Scientist: The target is a JAB domain-containing protein from Nitrososphaerota, with this sequence: MMVKKVILPSKVADSLLEMAKLAYPLEMLALLRGKKKGDGVYIEELLFAPLSEHSGSSVYFRLDLLPMDFTIVGLAHSHPSGIPKPSLDDLYNFIGRVMLILIPPFSSYRDIYAFNSDGKSLSIVIEP

The starting design is a 94-residue minibinder: PPTLKEEVLEGAKVFPKKEAEKVVDAYLEGYGKLLGKKPEDVTPESLSKLSIEELNEVGRENMRKAKGKQERRIVRAVFFQFLFAIEDWLQAQQ

Predicted complex (target, then binder):
Amino acid sequence: MMVKKVILPSKVADSLLEMAKLAYPLEMLALLRGKKKGDGVYIEELLFAPLSEHSGSSVYFRLDLLPMDFTIVGLAHSHPSGIPKPSLDDLYNFIGRVMLILIPPFSSYRDIYAFNSDGKSLSIVIEP
Amino acid sequence: PPTLKEEVLEGAKVFPKKEAEKVVDAYLEGYGKLLGKKPEDVTPESLSKLSIEELNEVGRENMRKAKGKQERRIVRAVFFQFLFAIEDWLQAQQ
């Protein structure tokens, strides 16, 4: 079933916004753990693993570290530029099923955008 | 219904088709060897019989063979599409 929406707990959304704000003007980057259920991807937690800790390659994700239950569902990062769309490089570096992009001022859930691997927008449902 | 190759290529369509197809073919060949099957006979069901280590072994081999940054990106993206095809098939069995 095609993914149409991202279910994002408010605590996770708040953490993403806070971390993007703290990193500004640098980019914030986080892996998203969760699960796909029907047409929704449910975000459960964030992982802040440095990409460079693996043999000096920042682009290399350890394929042997992927869990059998496929808990890595996406990637979140900020665009300090304020562009609320994935770049071509973002799409080429796509991880998992969904991408979240956060833009300044990082002060509202409306500053969070979601996309699939084609760069098409997905709905975000904030859970209290 | 789409073939496994068509499904995986659809999930990687941001990349130029010929480059993505080359990588998908390399995965199907690698998985076929482990399964004792022709690449065209590899299915999500047959892939579900491979261990996570076997799935990753083919991915690591393709990553090692990749030439340049763009091909490494494609190898990673295609690996996830094969995993998703397995996961979606397993969920459909329930």
């Amino acid at each position: 079933m095609m993914v149409k929406k991202v279910i994002l707990p408010s605590k996770v959304a708040d953490s993403l916004l806070e971390m993007a704000k703290l990193a500004y003007p640098l980019e914030m980057l986080a892996l998203l753990r969760g699960k796909k259920k029907g047409d929704g991807v449910y975000i459960e937690e964030l992982l802040f693993a440095p990409l460079s800790e693996h043999s000096g390659s920042s682009v290399y994700f350890r394929l042997d570290l992927l869990p059998m239950d496929f808990t890595i569902v996406g990637l979140a990062h900020s665009h300090p530029s304020g562009i609320p769309k994935p770049s071509l490089d973002d799409l080429y570096n796509f991880i998992g099923r969904v991408m979240l992009i956060l833009i300044p001022p990082f002060s509202s859930y409306r500053d969070i955008y979601a996309f699939n691997s084609d760069g098409k927008s997905l709905s975000i449902v904030i859970e209290p | 219904p789409p073939t496994l190759k068509e499904e995986v290529l659809e999930g990687a369509k941001v990349f130029p088709k010929k480059e993505a197809e080359k990588v998908v073919d390399a995965y199907l060949e690698g998985y076929g060897k482990l399964l004792g099957k022709k690449p065209e006979d590899v299915t999500p069901e047959s892939l579900s019989k491979l261990s996570i280590e076997e799935l990753n072994e083919v991915g690591r081999e393709n990553m090692r063979k990749a030439k340049g940054k763009q091909e490494r990106r494609i190898v990673r993206a295609v690996f996830f599409q094969f995993l998703f095809a397995i996961e979606d098939w397993l969920q459909a069995q329930q």

How does it sit on the target?

Colleague: All the structures and outcomes here are computed, not measured. The binder rests mainly on its fifth helix, which runs from the target's Tyr92 and Asn93, past Ile95 and Phe70, to Arg97 and Lys36. The fourth helix touches target Met68, while a binder loop reaches target Leu91, Tyr92 and Asp118.

Scientist: Call the best design so far the parent, with each swap made on it. What does Lys69Ile do, in the binder's fifth helix?

Colleague: It ranks better and becomes the parent. Neither lysine nor isoleucine makes a lasting contact with the target here, and elsewhere binder Val14 loses its packing against target Leu91. The contacts don't explain the gain.

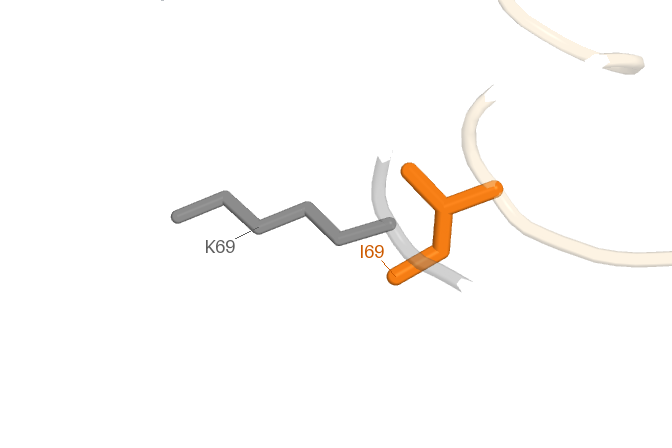
Lys69Ile is shown with the old side chain gray and the new one orange; target residues, blue in close-ups, are too distant to appear. In every panel, a dashed line is a polar contact in that particular model; some don't hold up in repeat predictions, and the text doesn't count them.

Scientist: And Glu87Phe, farther along that helix?

Colleague: That mutant ranks far worse. The glutamate lies against target Phe70 and forms a salt bridge with target Arg97. With phenylalanine, the binder can't be placed reliably, so the lost charge pairing is only a likely cause.

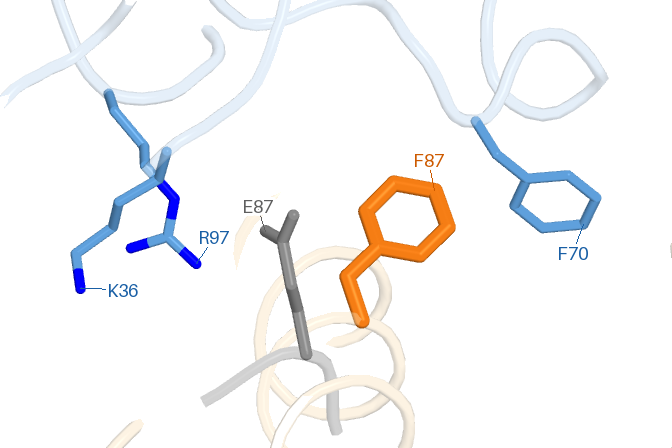
Glu87Phe is shown with target Lys36, Phe70 and Arg97.

Scientist: How does Arg73Ser fare, also in the fifth helix?

Colleague: Far worse than the parent. Arginine forms a salt bridge with target Asp89, leans on Tyr92 and hydrogen-bonds to Asn93. Serine manages only a hydrogen bond to the target's Tyr92 backbone. It probably lacks both the reach and the charge this site favors.

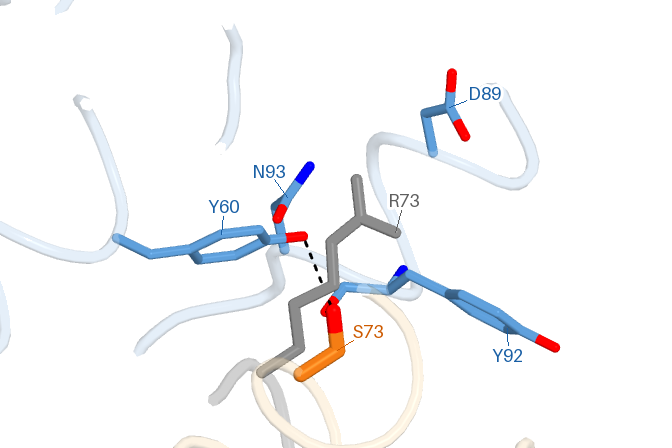
Arg73Ser appears beside target Tyr60, Asp89, Tyr92 and Asn93.

Scientist: What about Gln91Glu, near the binder's C-terminus?

Colleague: It ranks better and is carried forward. Glutamine hydrogen-bonds to the backbone of target Lys36. Glutamate instead forms a salt bridge with that lysine and hydrogen-bonds to the backbone of target Gly38. The side chains are nearly the same size, so the benefit plausibly comes from putting a negative charge beside a positive one.

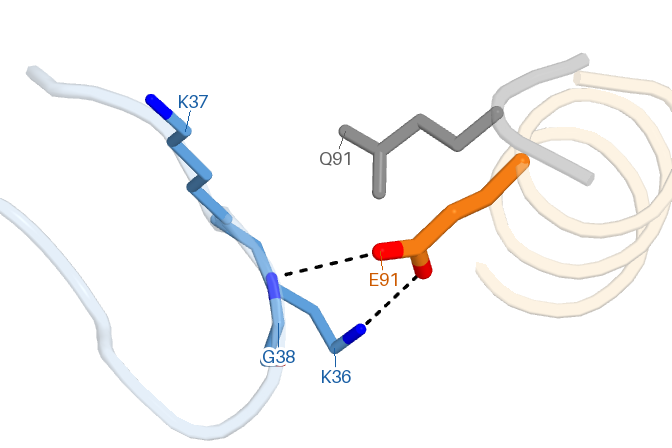
Gln91Glu is drawn with target Lys36, Lys37 and Gly38.

Scientist: What happens with Phe84Asp, in the same helix?

Colleague: The mutant ranks far worse, so the parent stays. Phenylalanine rests against Gly96 and Arg97 in a target loop, whereas aspartate yields no trustworthy arrangement of the complex. An acid might seem a good partner for that arginine, but a charged group can be costly to strip of water against a backbone. Without a dependable structure, that remains a guess.

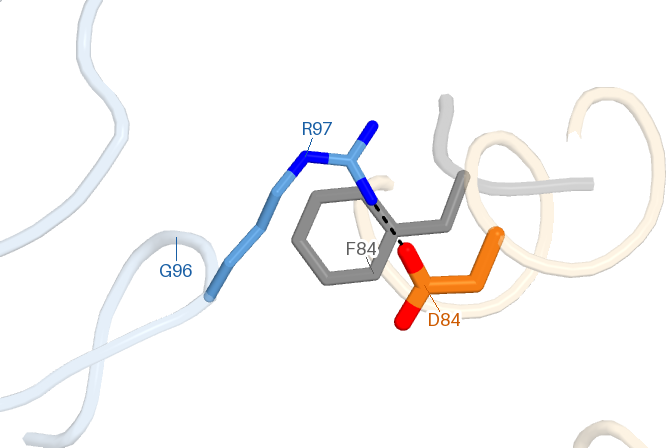
Phe84Asp is shown with target Gly96 and Arg97.

Scientist: And Phe84Asn at that position?

Colleague: This one ranks better and becomes the parent. Asparagine still packs against target Arg97, and it hydrogen-bonds to the backbone of target Gly96, while its own backbone bonds to Arg97. Binder Leu55 also gains contact with target Phe70. Asparagine resembles aspartate in shape but is neutral and can donate hydrogen bonds, which may be why it suits this loop.

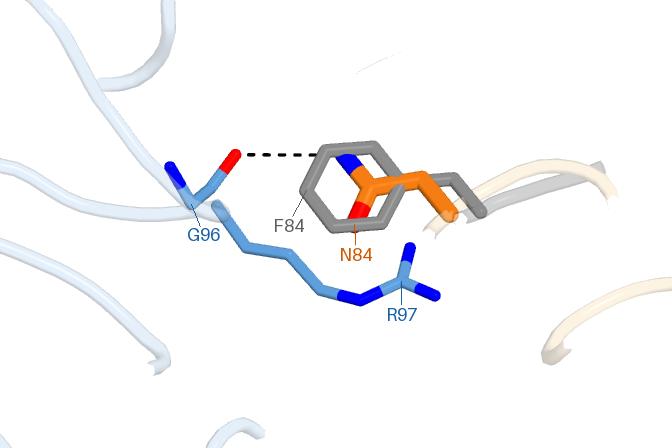
Phe84Asn appears next to target Gly96 and Arg97.

Scientist: One helical turn along, what does Asp88Glu do?

Colleague: It ranks worse. Both acids form salt bridges with target Lys36 and Arg97, and glutamate adds a hydrogen bond to the backbone of target Met1. However, binder Asn84 loses its hydrogen bonds to target Gly96 and Arg97. The longer side chain may keep its charge partners at the expense of its neighbor's fit.

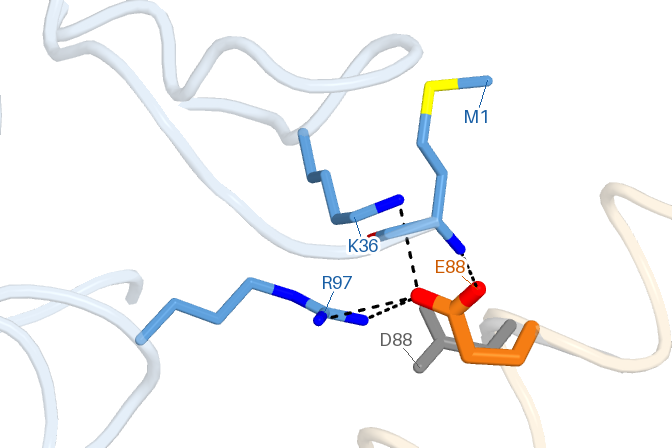
Asp88Glu is drawn with target Met1, Lys36 and Arg97.

Scientist: How does Arg73Lys compare with the parent?

Colleague: It ranks about the same, and the parent keeps arginine. Lysine preserves the salt bridge to target Asp89 and the packing against Tyr92, though not the hydrogen bond to Asn93. Binder Arg72 also picks up contact with target Phe61. Taken with the serine mutant, this suggests that a long, positive side chain matters more here than that hydrogen bond.

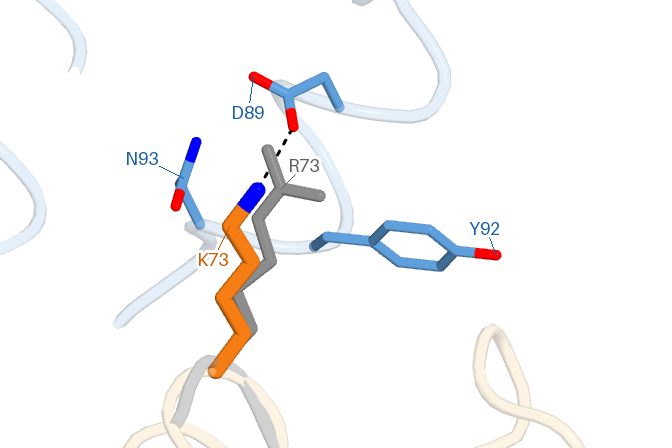
Arg73Lys is shown with target Asp89, Tyr92 and Asn93.

Scientist: What about Phe15Leu, in the binder's loop?

Colleague: The swap ranks worse. Leucine still touches target Tyr92, but the surroundings shift. Binder Val14 leaves that tyrosine as Pro16 meets it, and binder Asn56 loses target Pro67. New contacts from binder Gly11 to target Ser117 and from binder Arg73 to target Asn93 apparently don't compensate. An aromatic ring may seat the loop against the tyrosine better than leucine does.

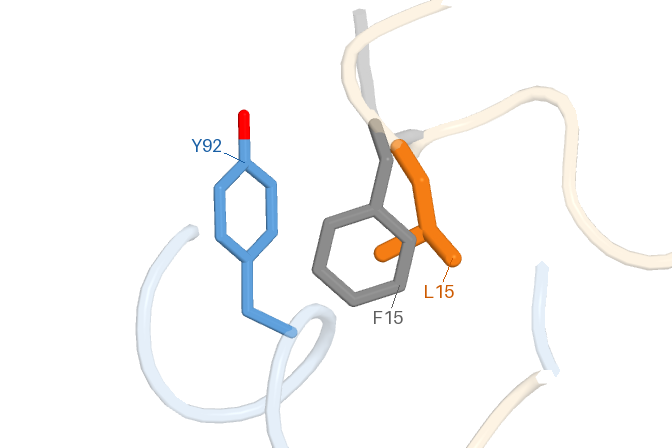
Phe15Leu appears beside target Tyr92.

Scientist: Back in the fifth helix, how does Ile86Tyr rank?

Colleague: Far worse. Either residue lies against target Phe70, but with tyrosine the binder's fourth helix loses contacts: Ile52 with target Asp69, Asn56 with target Pro67, and Met63 with target Asp64. The larger ring may wedge that helix away from the target.

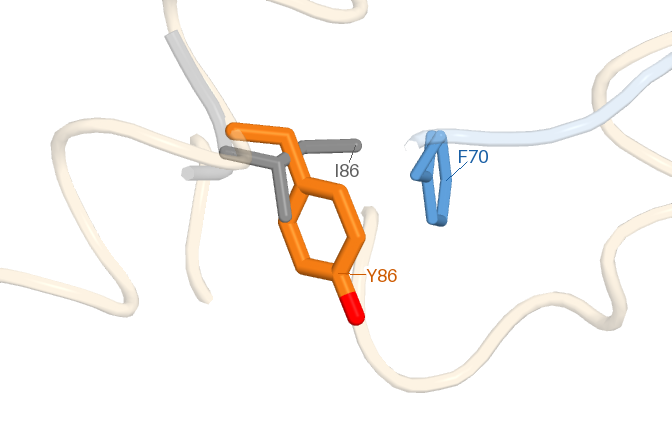
Ile86Tyr is drawn with target Phe70.

Scientist: And Met63Lys, in the fourth helix?

Colleague: The ranking is essentially unchanged, so methionine stays. Both side chains rest against target Asp64, and lysine adds a hydrogen bond to its backbone. No salt bridge appears, a reminder that placing opposite charges near each other doesn't guarantee that they pair.

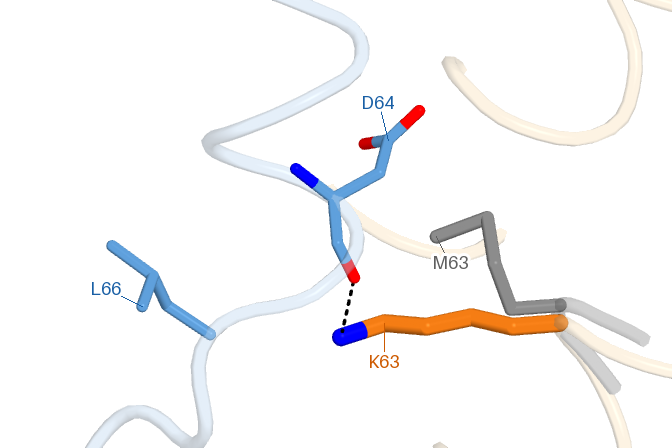
Met63Lys is shown with target Asp64 and Leu66.

Scientist: What does Leu55Val do, earlier in that helix?

Colleague: It ranks worse than the parent. Leucine reaches target Phe70, while valine has no consistent partner on the target. Binder Met63 also loses target Asp64, and binder Phe80 trades target Met68 for Leu66. Valine is probably too short to cover the ring, and its branching near the backbone is generally less favorable in a helix.

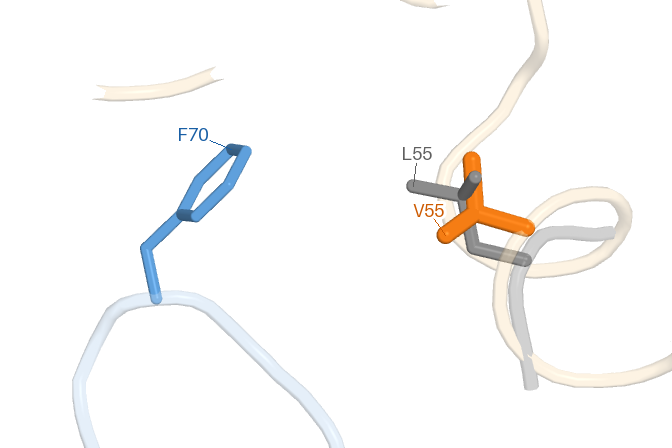
Leu55Val appears with target Phe70.

Scientist: How about Leu83Trp, in the fifth helix?

Colleague: That ranks worse too. Leucine fits against target Asp69 and Phe70, and tryptophan keeps only Phe70. Binder Ile52, Asn56 and Met63 lose the same contacts as in the Ile86Tyr mutant. The shared pattern suggests that extra bulk around target Phe70 disturbs the seating of the fourth helix.

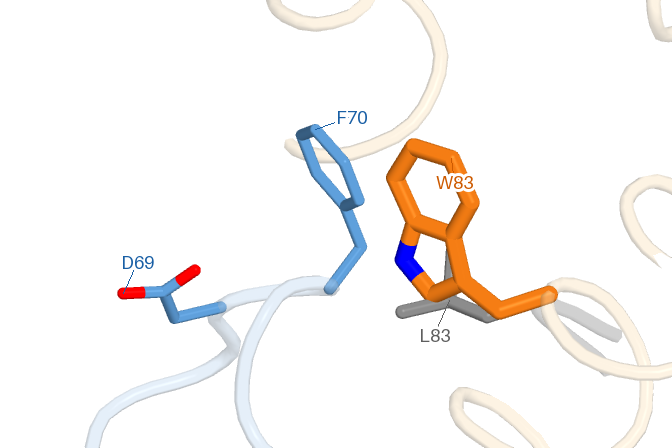
Leu83Trp is drawn with target Asp69 and Phe70.

Scientist: What comes of Arg76Tyr, also in the fifth helix?

Colleague: A far worse ranking. Arginine packs against target Tyr60 and Ile95, forms a salt bridge with Asp64, and hydrogen-bonds to Asn93 and the Tyr60 backbone. Tyrosine retains only the Ile95 contact. Binder Asn56, Gln70 and Phe80 also lose target Pro67, Tyr92 and Met68, respectively. A neutral ring seems unable to replace arginine's charged tip, which donates hydrogen bonds in several directions.

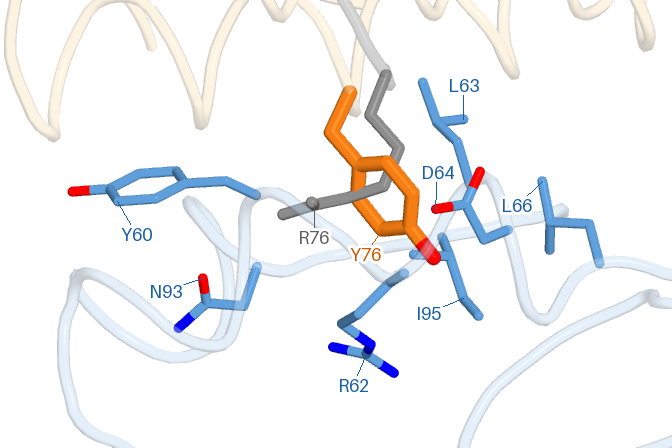
Arg76Tyr is shown among target residues including Tyr60, Asp64, Asn93 and Ile95.

Scientist: And Arg76Phe?

Colleague: It also ranks far worse than the parent. Phenylalanine nestles against target Tyr60, Leu63, Leu66 and Ile95, but the salt bridge and hydrogen bonds are gone. Binder Asn56, Met63 and Gln70 lose packing as well. Both aromatic mutants suggest that hydrophobic contact doesn't make up for arginine's polar network.

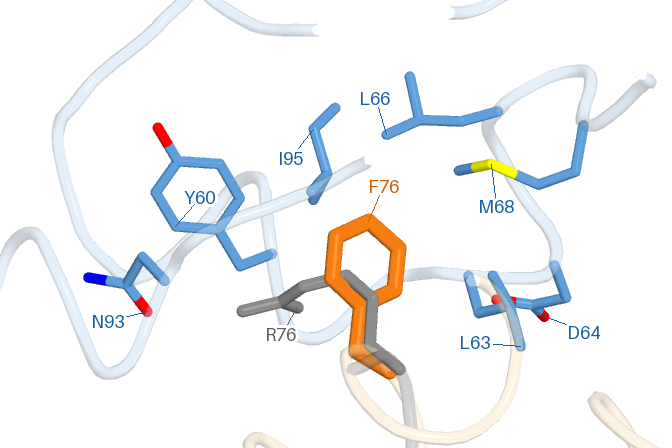
Arg76Phe appears among target residues including Tyr60, Leu63, Asp64, Leu66 and Ile95.

Scientist: A turn farther on, how does Phe80Leu do?

Colleague: This mutant ranks far worse. In the parent, the ring sits among target Met68, Ile72, Ile95 and Gly96. With leucine, the predicted placement is too uncertain to read contacts from. The smaller side chain may leave this largely hydrophobic patch underfilled.

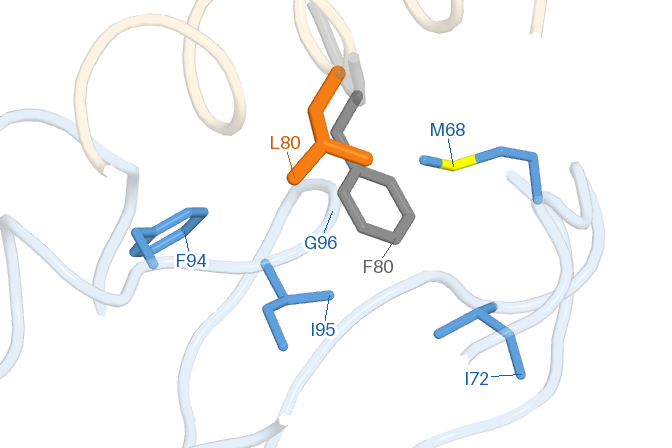
Phe80Leu is drawn with target Met68, Ile72, Phe94, Ile95 and Gly96.

Scientist: What about Arg60Met, in the fourth helix?

Colleague: It ranks about level with the parent and isn't kept. Arginine only grazes target Pro67, and methionine just brushes target Leu65. This position probably contributes little with either side chain.

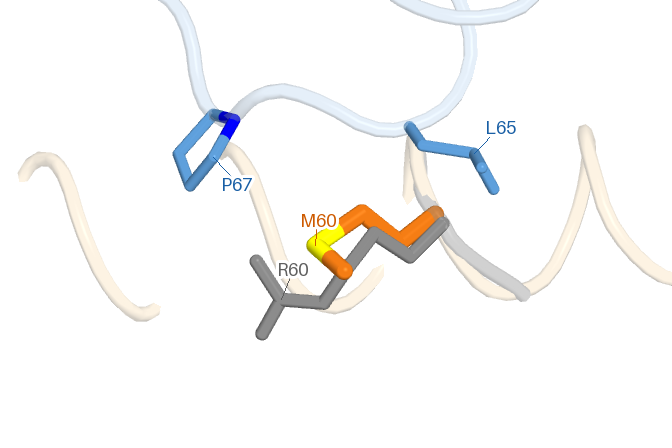
Arg60Met is shown with target Leu65 and Pro67.

Scientist: Which design is best overall?

Colleague: The one carrying Lys69Ile, Gln91Glu and Phe84Asn. It ranks far better than the start, and its interface is predicted with confidence. Its sequence is: PPTLKEEVLEGAKVFPKKEAEKVVDAYLEGYGKLLGKKPEDVTPESLSKLSIEELNEVGRENMRKAKGIQERRIVRAVFFQFLNAIEDWLEAQQ

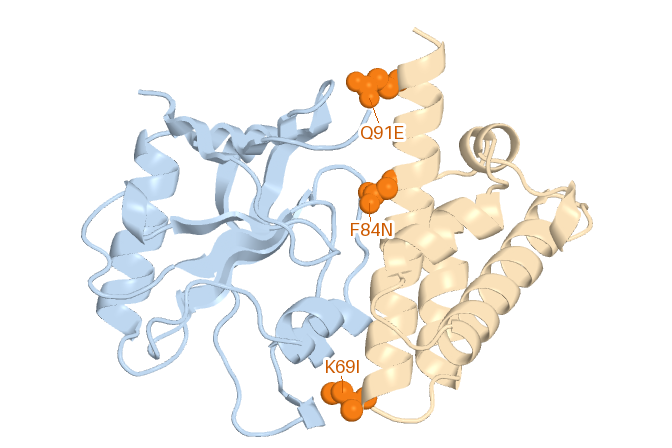
The whole final complex shows the target in pale blue and the binder in pale orange, with the side chains from Lys69Ile, Phe84Asn and Gln91Glu as orange spheres.

Scientist: So what does this target want from a binder?

Colleague: The predictions favor a helix with a hydrophobic center and matched charges on either side. In the center, binder Phe80 fills the patch around target Met68 and Ile95, while binder Leu55, Leu83 and Ile86 surround target Phe70 with medium-sized aliphatic side chains.

On one side, they favor arginine at binder position 76, facing target Asp64, and arginine or lysine at 73, facing target Asp89, with binder Phe15 against target Tyr92. On the other, they favor the binder's acidic Glu87, Asp88 and Glu91 beside target Lys36 and Arg97, and a neutral asparagine at 84 to bond with the target's backbone. Binder Ile69 is favored too, for no evident reason at the interface.

The predictions argue against aromatic rings at binder positions 76, 83, 86 and 87, the smaller replacements tried at 15, 55 and 80, serine at 73, aspartate at 84 and a longer acid at 88.